User: An aspartate follows a greasy run of isoleucine and valines on my target, an IS110 family transposase from Actinomycetes.

Target: MGQVIIGMDPHKRSATIEIINDREKIFAQGRFDTDHAGYQTMLKLGRQHKDRIWAVEGCIGIGKHIAQRLVADGEIVVDVPAKLSARARVFDTGQGRKTDPVDAHHVAVAALCSKGCGRLPSTM

Starting nanobody: QVQLQESGGGLVQSGGSLRLSCAASRNIDSFNQLGWYRQAPGNQRELVASIINRGLKFYVDSVKGRFTISRDIAENTVYLQMNSLNPEDTAVYYCKGTIIEGLTISEYWGKGTQVTVSS

A model of the two together, with the target as the first chain:
Amino acid sequence: MGQVIIGMDPHKRSATIEIINDREKIFAQGRFDTDHAGYQTMLKLGRQHKDRIWAVEGCIGIGKHIAQRLVADGEIVVDVPAKLSARARVFDTGQGRKTDPVDAHHVAVAALCSKGCGRLPSTM
Amino acid sequence: QVQLQESGGGLVQSGGSLRLSCAASRNIDSFNQLGWYRQAPGNQRELVASIINRGLKFYVDSVKGRFTISRDIAENTVYLQMNSLNPEDTAVYYCKGTIIEGLTISEYWGKGTQVTVSS
Repeated sequence: MGQVIIGMDPHKRSATIEIINDREKIFAQGRFDTDHAGYQTMLKLGRQHKDRIWAVEGCIGIGKHIAQRLVADGEIVVDVPAKLSARARVFDTGQGRKTDPVDAHHVAVAALCSKGCGRLPSTM
Repeated sequence: QVQLQESGGGLVQSGGSLRLSCAASRNIDSFNQLGWYRQAPGNQRELVASIINRGLKFYVDSVKGRFTISRDIAENTVYLQMNSLNPEDTAVYYCKGTIIEGLTISEYWGKGTQVTVSS
């Protein structure tokens, strides 16, 4: 019913996603290959939520191609710089090391908090 | 209030060039997406080009290599440079801006500018 953020942590041949609301309730999570079938599966999962935003880590880098595919398919995409998601990871866990499921969560949280959620300071 | 105002449309011969401008009333760095759409008579409005988060550019296949989207932060303006125009590019061109703050999505459209390419 409500709005969701779909956090995406892309890798070379796969991506991990997590779908959360503004209270960080998790509606879905998973890791998918970024071939045609895997992308279509991620798109279908996201489209179960009428009001959605895709938060993709590194749209200028490793996330570029999947972000472009999402835009081509009419999806709303925001870039989450790795620096910002790393801060969310350290703030939430106390660790600086990246792990797959936790990384997609921190990408989603970073996007959710970009303008004043109070959990994560604004980046310079 | 966010306002977008297009300019630079007009009539041009096939093979010619035009540059569209979209002036924003708000700092264009505040937009998560900025882009150009077009609508030919009898068709749905379609995405032509966009800039996502200040860096990632997207072009529909029919304009790749011919059109270039850019922005000028000091002038608070987004541009679409259109080269090698053909009659199939004839449409009303719209500027669109999207501001995303947490889960809030705000979309803004300009009023459009007509581009007509004669053979």

How does the nanobody meet this surface?

Reply: Its CDR2 lies against that aspartate, the target's Asp79, and the helix bearing Gln68 and Val71. CDR3 covers the target's Ile53 and Ile76 and reaches a patch around Ile5 and Leu112. Numbering is sequential along each chain, and every swap is in the nanobody. All structures and binding effects here are computed, not measured.

User: What happens with Glu101→Gln, Leu103→Asn and Ile105→Val in CDR3?

Reply: Predicted binding is reduced, and the design has no reliable placement. Originally, Glu101 meets the target's Lys115, Leu103 nestles among Val4, Ile5 and Leu112, and Ile105 touches Ile53 and Ile76. Losing hydrophobic surface may be the cost, but no swap is isolated. The start remains the working design.

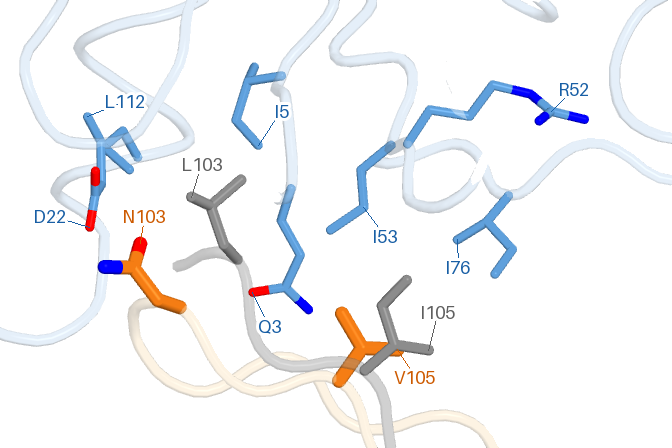
Leu103→Asn and Ile105→Val overlaid on the earlier pose near the target's Ile5, Ile53 and Ile76, with old side chains gray, new ones orange and target residues blue. Dashes in these pictures mark polar contacts in a single prediction; the description keeps to bonds found in a majority of the models.

User: And Leu103→Tyr alone?

Reply: This reduces predicted binding, again leaving the pose uncertain. The larger ring may not settle into leucine's place with the rest of the nanobody as it is.

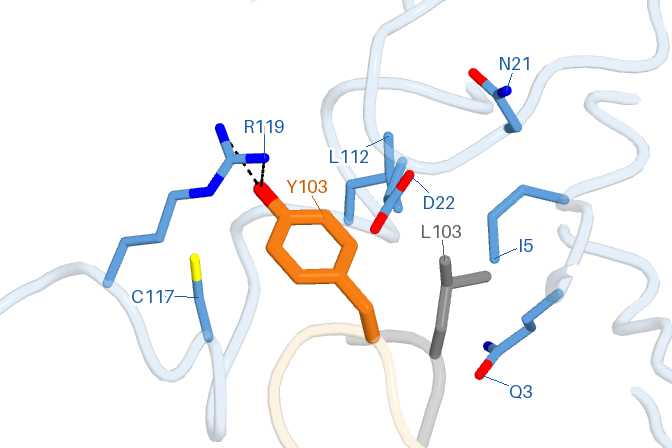
Leu103→Tyr beside the target's Ile5, Asn21 and Leu112.

User: What about Ile52→Leu in CDR2 with Leu103→Tyr?

Reply: Predicted binding is improved, making this the working design. Position 52 shifts from the target's Val71 to Val77. Tyr103 keeps leucine's contacts and adds a hydrogen bond to the Asn21 backbone, while the nanobody's Asn53 bonds to the Asp79 backbone. Only Leu52 separates this from the previous design, so its different branching may help seat the nanobody.

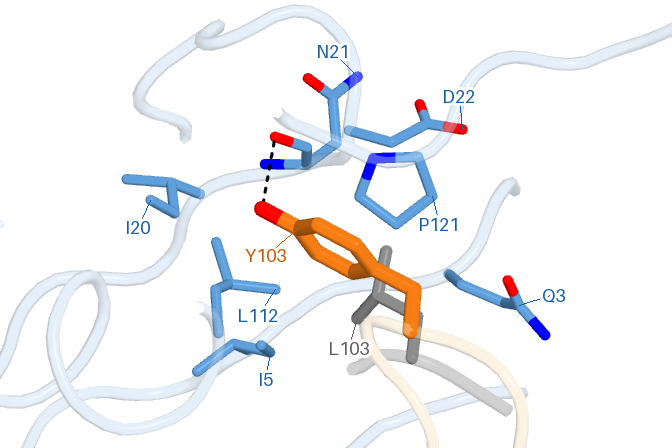
Leu103→Tyr among the target's Ile5, Asn21, Asp22 and Leu112.

User: How does Phe58→Tyr in CDR2 fare?

Reply: It improves predicted binding and is carried forward. Either ring rests on the target's Val71 and Ala72, so local contacts don't explain the gain. Elsewhere, the nanobody's Thr104 picks up a backbone hydrogen bond to Gln3.

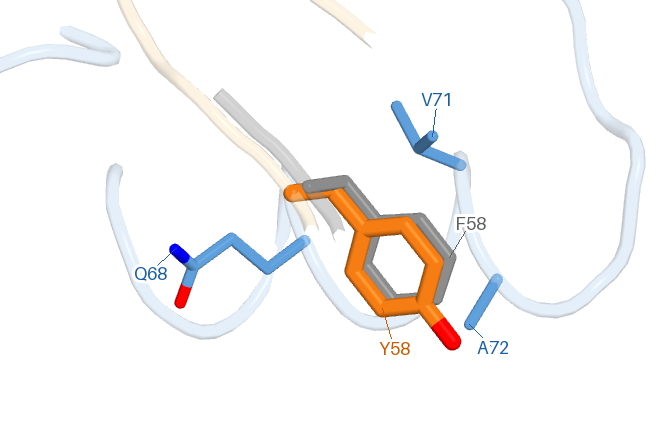
Phe58→Tyr by the target's Gln68, Val71 and Ala72.

User: Suppose we combine Asn53→Ser, Leu56→Gly and Tyr103→Leu?

Reply: Predicted binding is sharply reduced, with no dependable pose. In the working design, Asn53 bonds to the target's Asp79 backbone, Tyr103 fills the Ile5 patch, and Leu56 covers Cys59, Lys64, Ala67 and Gln68. Glycine has no side chain to cover them, a plausible but unseparated cause.

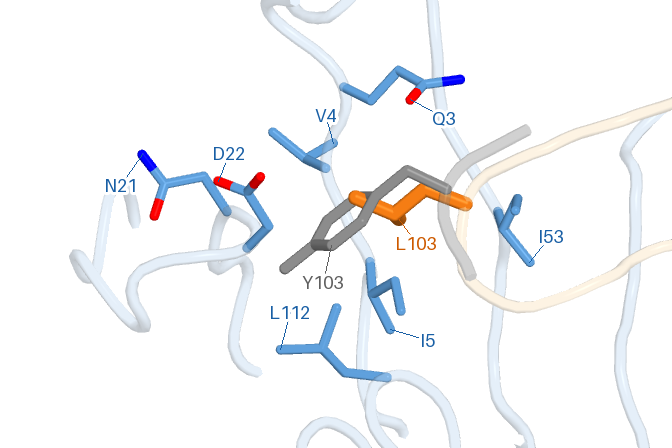
Tyr103→Leu near the target's Val4, Ile5 and Leu112.

User: And Asn53→Gly with Tyr103→Phe?

Reply: The pair reduces predicted binding. Gly53 gives up the bond to the target's Asp79. Phe103 still occupies the Ile5 patch, but the hydrogen bonds to Gln3 and Asp22 disappear. Either swap could be responsible.

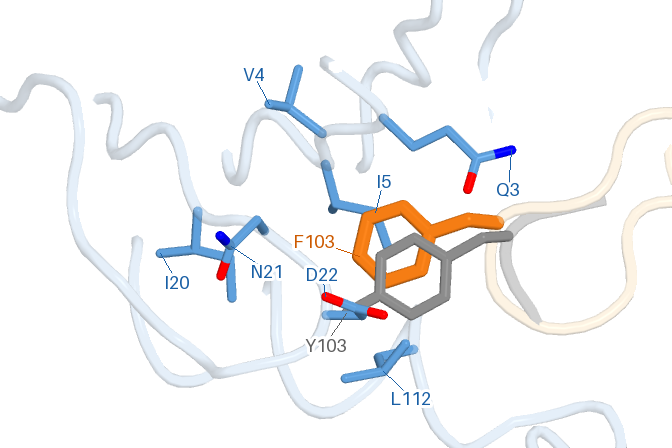
Tyr103→Phe among the target's Gln3, Ile5 and Asp22.

User: What does Ser30→Asp do in CDR1?

Reply: Predicted binding is essentially unchanged, so the swap is not kept. Serine has no lasting contact, whereas aspartate makes a backbone hydrogen bond with the target's Lys115. Such a bond may add little if it merely replaces one to water.

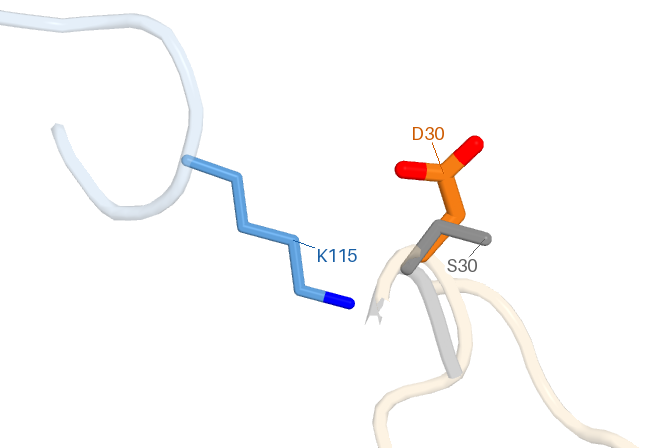
Ser30→Asp beside the target's Lys115.

User: And Tyr58→Ile?

Reply: This leaves predicted binding about level, and Tyr58 stays. Isoleucine covers the target's Val71 and Ala72 as tyrosine does and also reaches Gln68, suggesting this helix face does not require a ring.

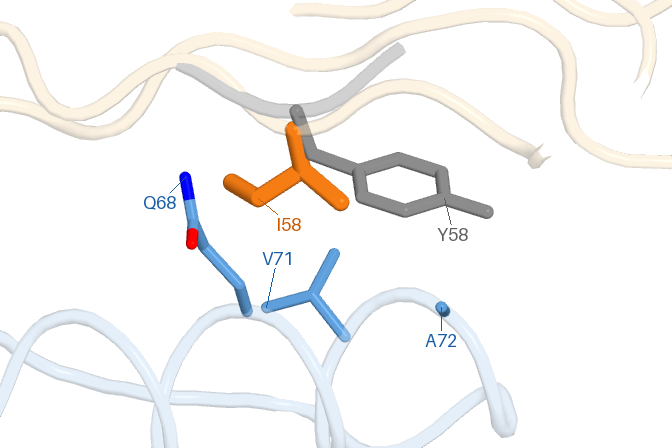
Tyr58→Ile against the target's Gln68, Val71 and Ala72.

User: What about Gly55→Lys in CDR2?

Reply: Predicted binding is greatly reduced, and no trustworthy pose emerges. Gly55 only grazes the target's Ile60. There may be no room for lysine, or the loop may need a backbone shape that glycine adopts easily.

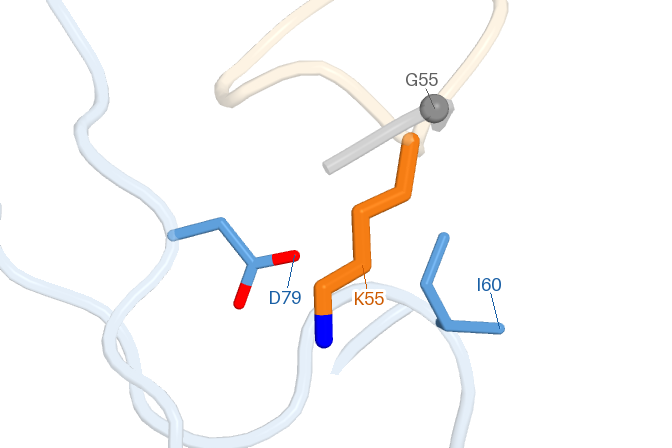
Gly55→Lys overlaid on the earlier pose near the target's Ile60 and Asp79.

User: How about Ser30→Asp, Ile100→Val and Thr104→Arg together?

Reply: Predicted binding is improved, and all three enter the working design. Asp30 bonds to the target's Lys115. The smaller Val100 keeps Ile53 and trades Ile76 for Val78, while the nanobody's Thr98 takes up Ile76. Arg104 loses threonine's bond to Gln3 and finds no stable partner. Since Asp30 alone is neutral, the CDR3 swaps probably contribute, though their shares are unknown.

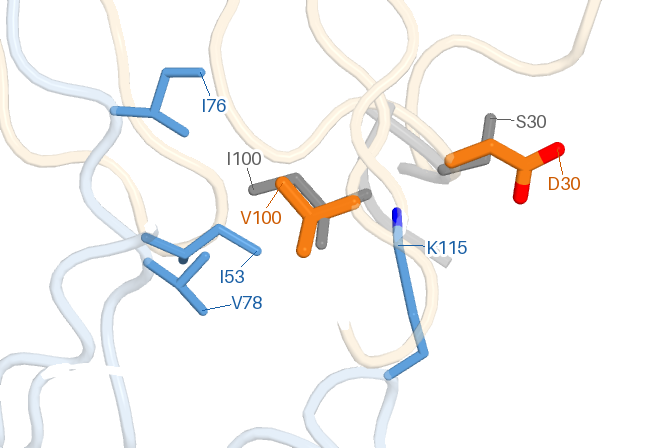
Ile100→Val and Ser30→Asp with the target's Ile53, Ile76, Val78 and Lys115.

User: And Asp29→Ser in CDR1 with Tyr103→Leu?

Reply: Predicted binding holds roughly steady, so neither is adopted. Asp29 only brushes the target's Lys115, and serine makes no regular contact. Leu103 covers much the same patch as tyrosine, losing the bond to Asn21 but gaining one to Gln3. Either side chain seems to serve here.

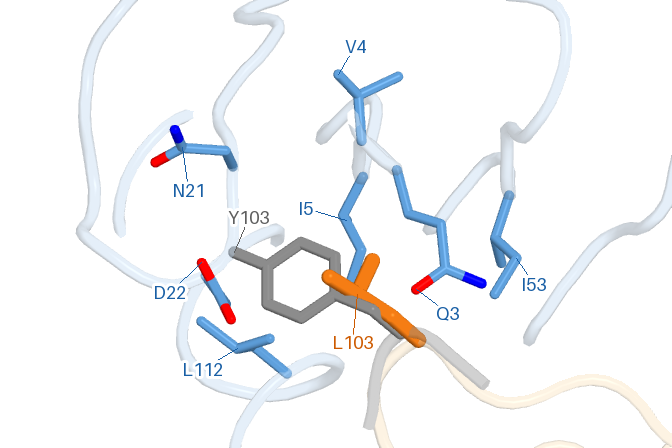
Tyr103→Leu amid the target's Gln3, Ile5, Asn21 and Leu112.

User: What about Tyr103→Leu with Ile105→Phe?

Reply: Together they improve predicted binding and become the working design. Leu103 keeps tyrosine's packing without its hydrogen bond. Phe105 meets the target's Ile53 and Ile76 as isoleucine does, perhaps covering them more fully, though it is not tested alone. The nanobody's Asn32 gains a bond to the Val77 backbone, while Asn53 loses its bond to Asp79, which therefore seems dispensable.

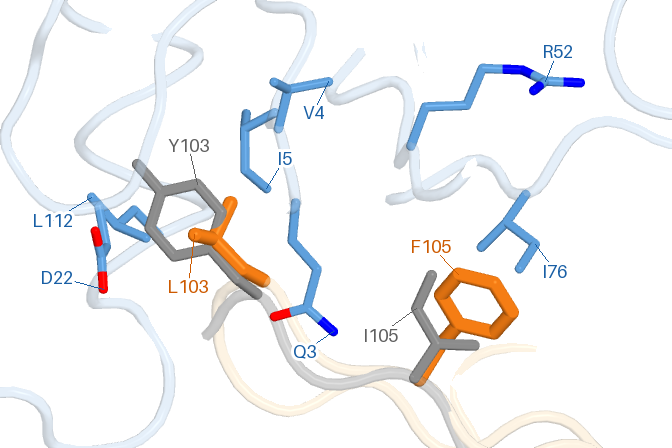
Tyr103→Leu and Ile105→Phe near the target's Ile5, Ile76 and Leu112.

User: What comes of Asn32→Gly, Arg54→Lys and Thr98→Ser?

Reply: Predicted binding is reduced. Gly32 drops the bond to the target's Val77, and Ser98 hardly reaches Ile76. Lys54 still lies against Asp79 and Pro81 but lacks arginine's salt bridge to Asp79. Each of these losses could contribute.

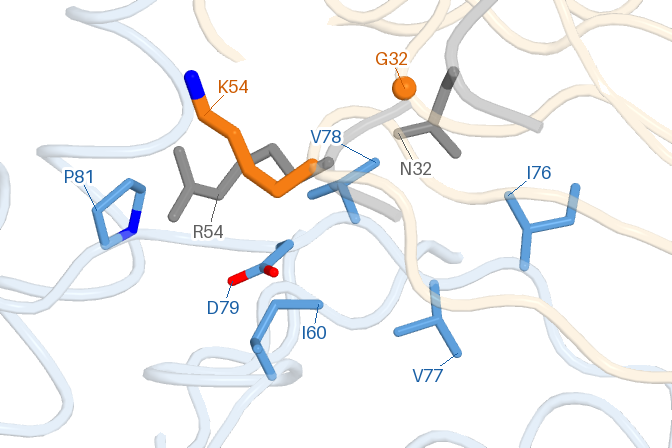
Arg54→Lys and Asn32→Gly by the target's Val77, Asp79 and Pro81.

User: And Arg54→Thr by itself?

Reply: That swap reduces predicted binding. Threonine touches the target's Ile60 and Asp79 but loses Pro81 and the salt bridge. Since lysine also misses the bridge, arginine's reach and broad charged tip probably matter, beyond charge alone.

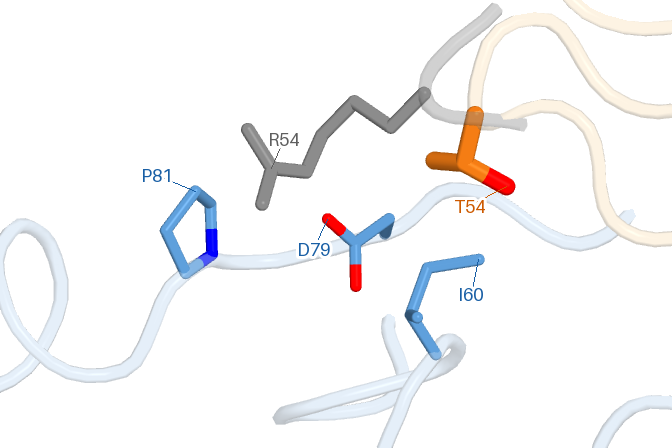
Arg54→Thr near the target's Ile60, Asp79 and Pro81.

User: How do Leu103→Gln and Phe105→Leu fare?

Reply: There is a large reduction in predicted binding. Gln103 makes a backbone hydrogen bond to the target's Gln3 and touches Asp22, but leaves Val4, Ile5 and Leu112. Leu105 keeps Ile76 and loses Ile53. Both give up hydrophobic contact, which the new hydrogen bond apparently cannot repay.

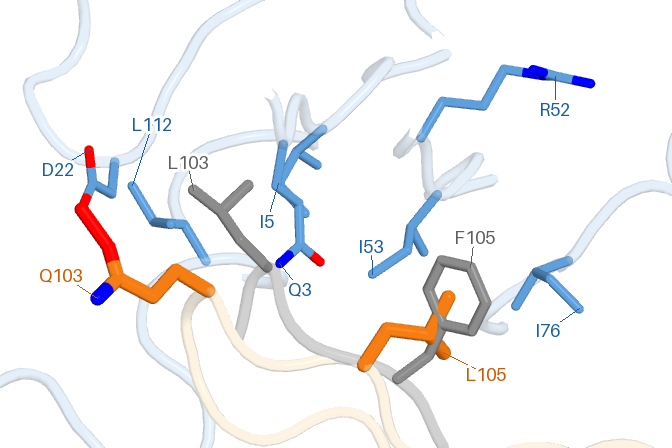
Leu103→Gln and Phe105→Leu with the target's Ile5, Ile53, Ile76 and Leu112.

User: And Tyr58→Lys with Phe105→Asp?

Reply: Predicted binding is heavily reduced, and the nanobody has no convincing placement. Both swaps put charge where a ring meets nonpolar target residues: Val71 and Ala72 for Tyr58, Ile53 and Ile76 for Phe105. Burying unpaired charges is probably the cost, though the two are not separated.

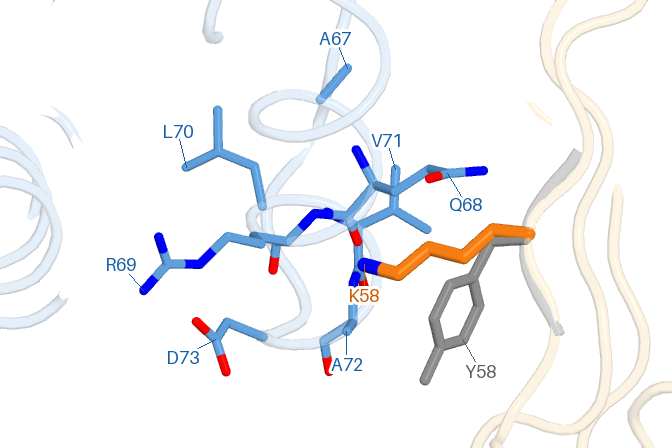
Tyr58→Lys overlaid on the earlier pose along the target's Gln68, Val71 and Ala72.

User: Which design is best overall?

Reply: The one carrying Ser30→Asp, Ile52→Leu, Phe58→Tyr, Ile100→Val, Thr104→Arg and Ile105→Phe, with position 103 back at leucine. Its predicted binding is greatly improved over the start, and its interface is modelled with confidence.

Final nanobody: QVQLQESGGGLVQSGGSLRLSCAASRNIDDFNQLGWYRQAPGNQRELVASILNRGLKYYVDSVKGRFTISRDIAENTVYLQMNSLNPEDTAVYYCKGTIVEGLRFSEYWGKGTQVTVSS

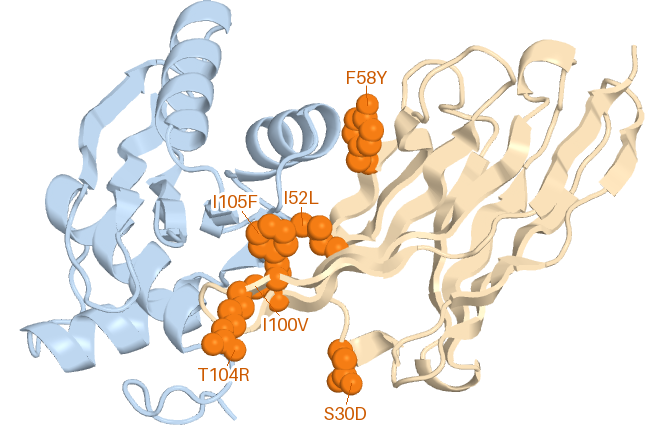
The whole final complex, with the target pale blue, the nanobody pale orange and side chains that differ from the start as orange spheres.

User: So what does this target want from a binder?

Reply: The predictions favor broad hydrophobic cover with a few well-placed polar contacts. In CDR3, they favor leucine at 103 against the target's Val4, Ile5 and Leu112, with tyrosine workable alongside the nanobody's Leu52. Phe105 covers the target's Ile53 and Ile76, and Val100 meets Val78.

In CDR2, they favor Leu52 on the target's Val77, Leu56 against Ala67 and Gln68, and tyrosine or isoleucine at 58 over Val71 and Ala72. The nanobody's Arg54 supplies the salt bridge to Asp79, while its Asn32 and Lys57 make backbone hydrogen bonds with Val77 and Gln68.

The clearest things to avoid are lysine in place of Gly55 and threonine in place of Arg54. On the weaker evidence of combined swaps, the predictions also disfavor small or amide-bearing replacements at the hydrophobic contacts, namely glycine at 56 and asparagine or glutamine at 103, and charge at 58 or 105.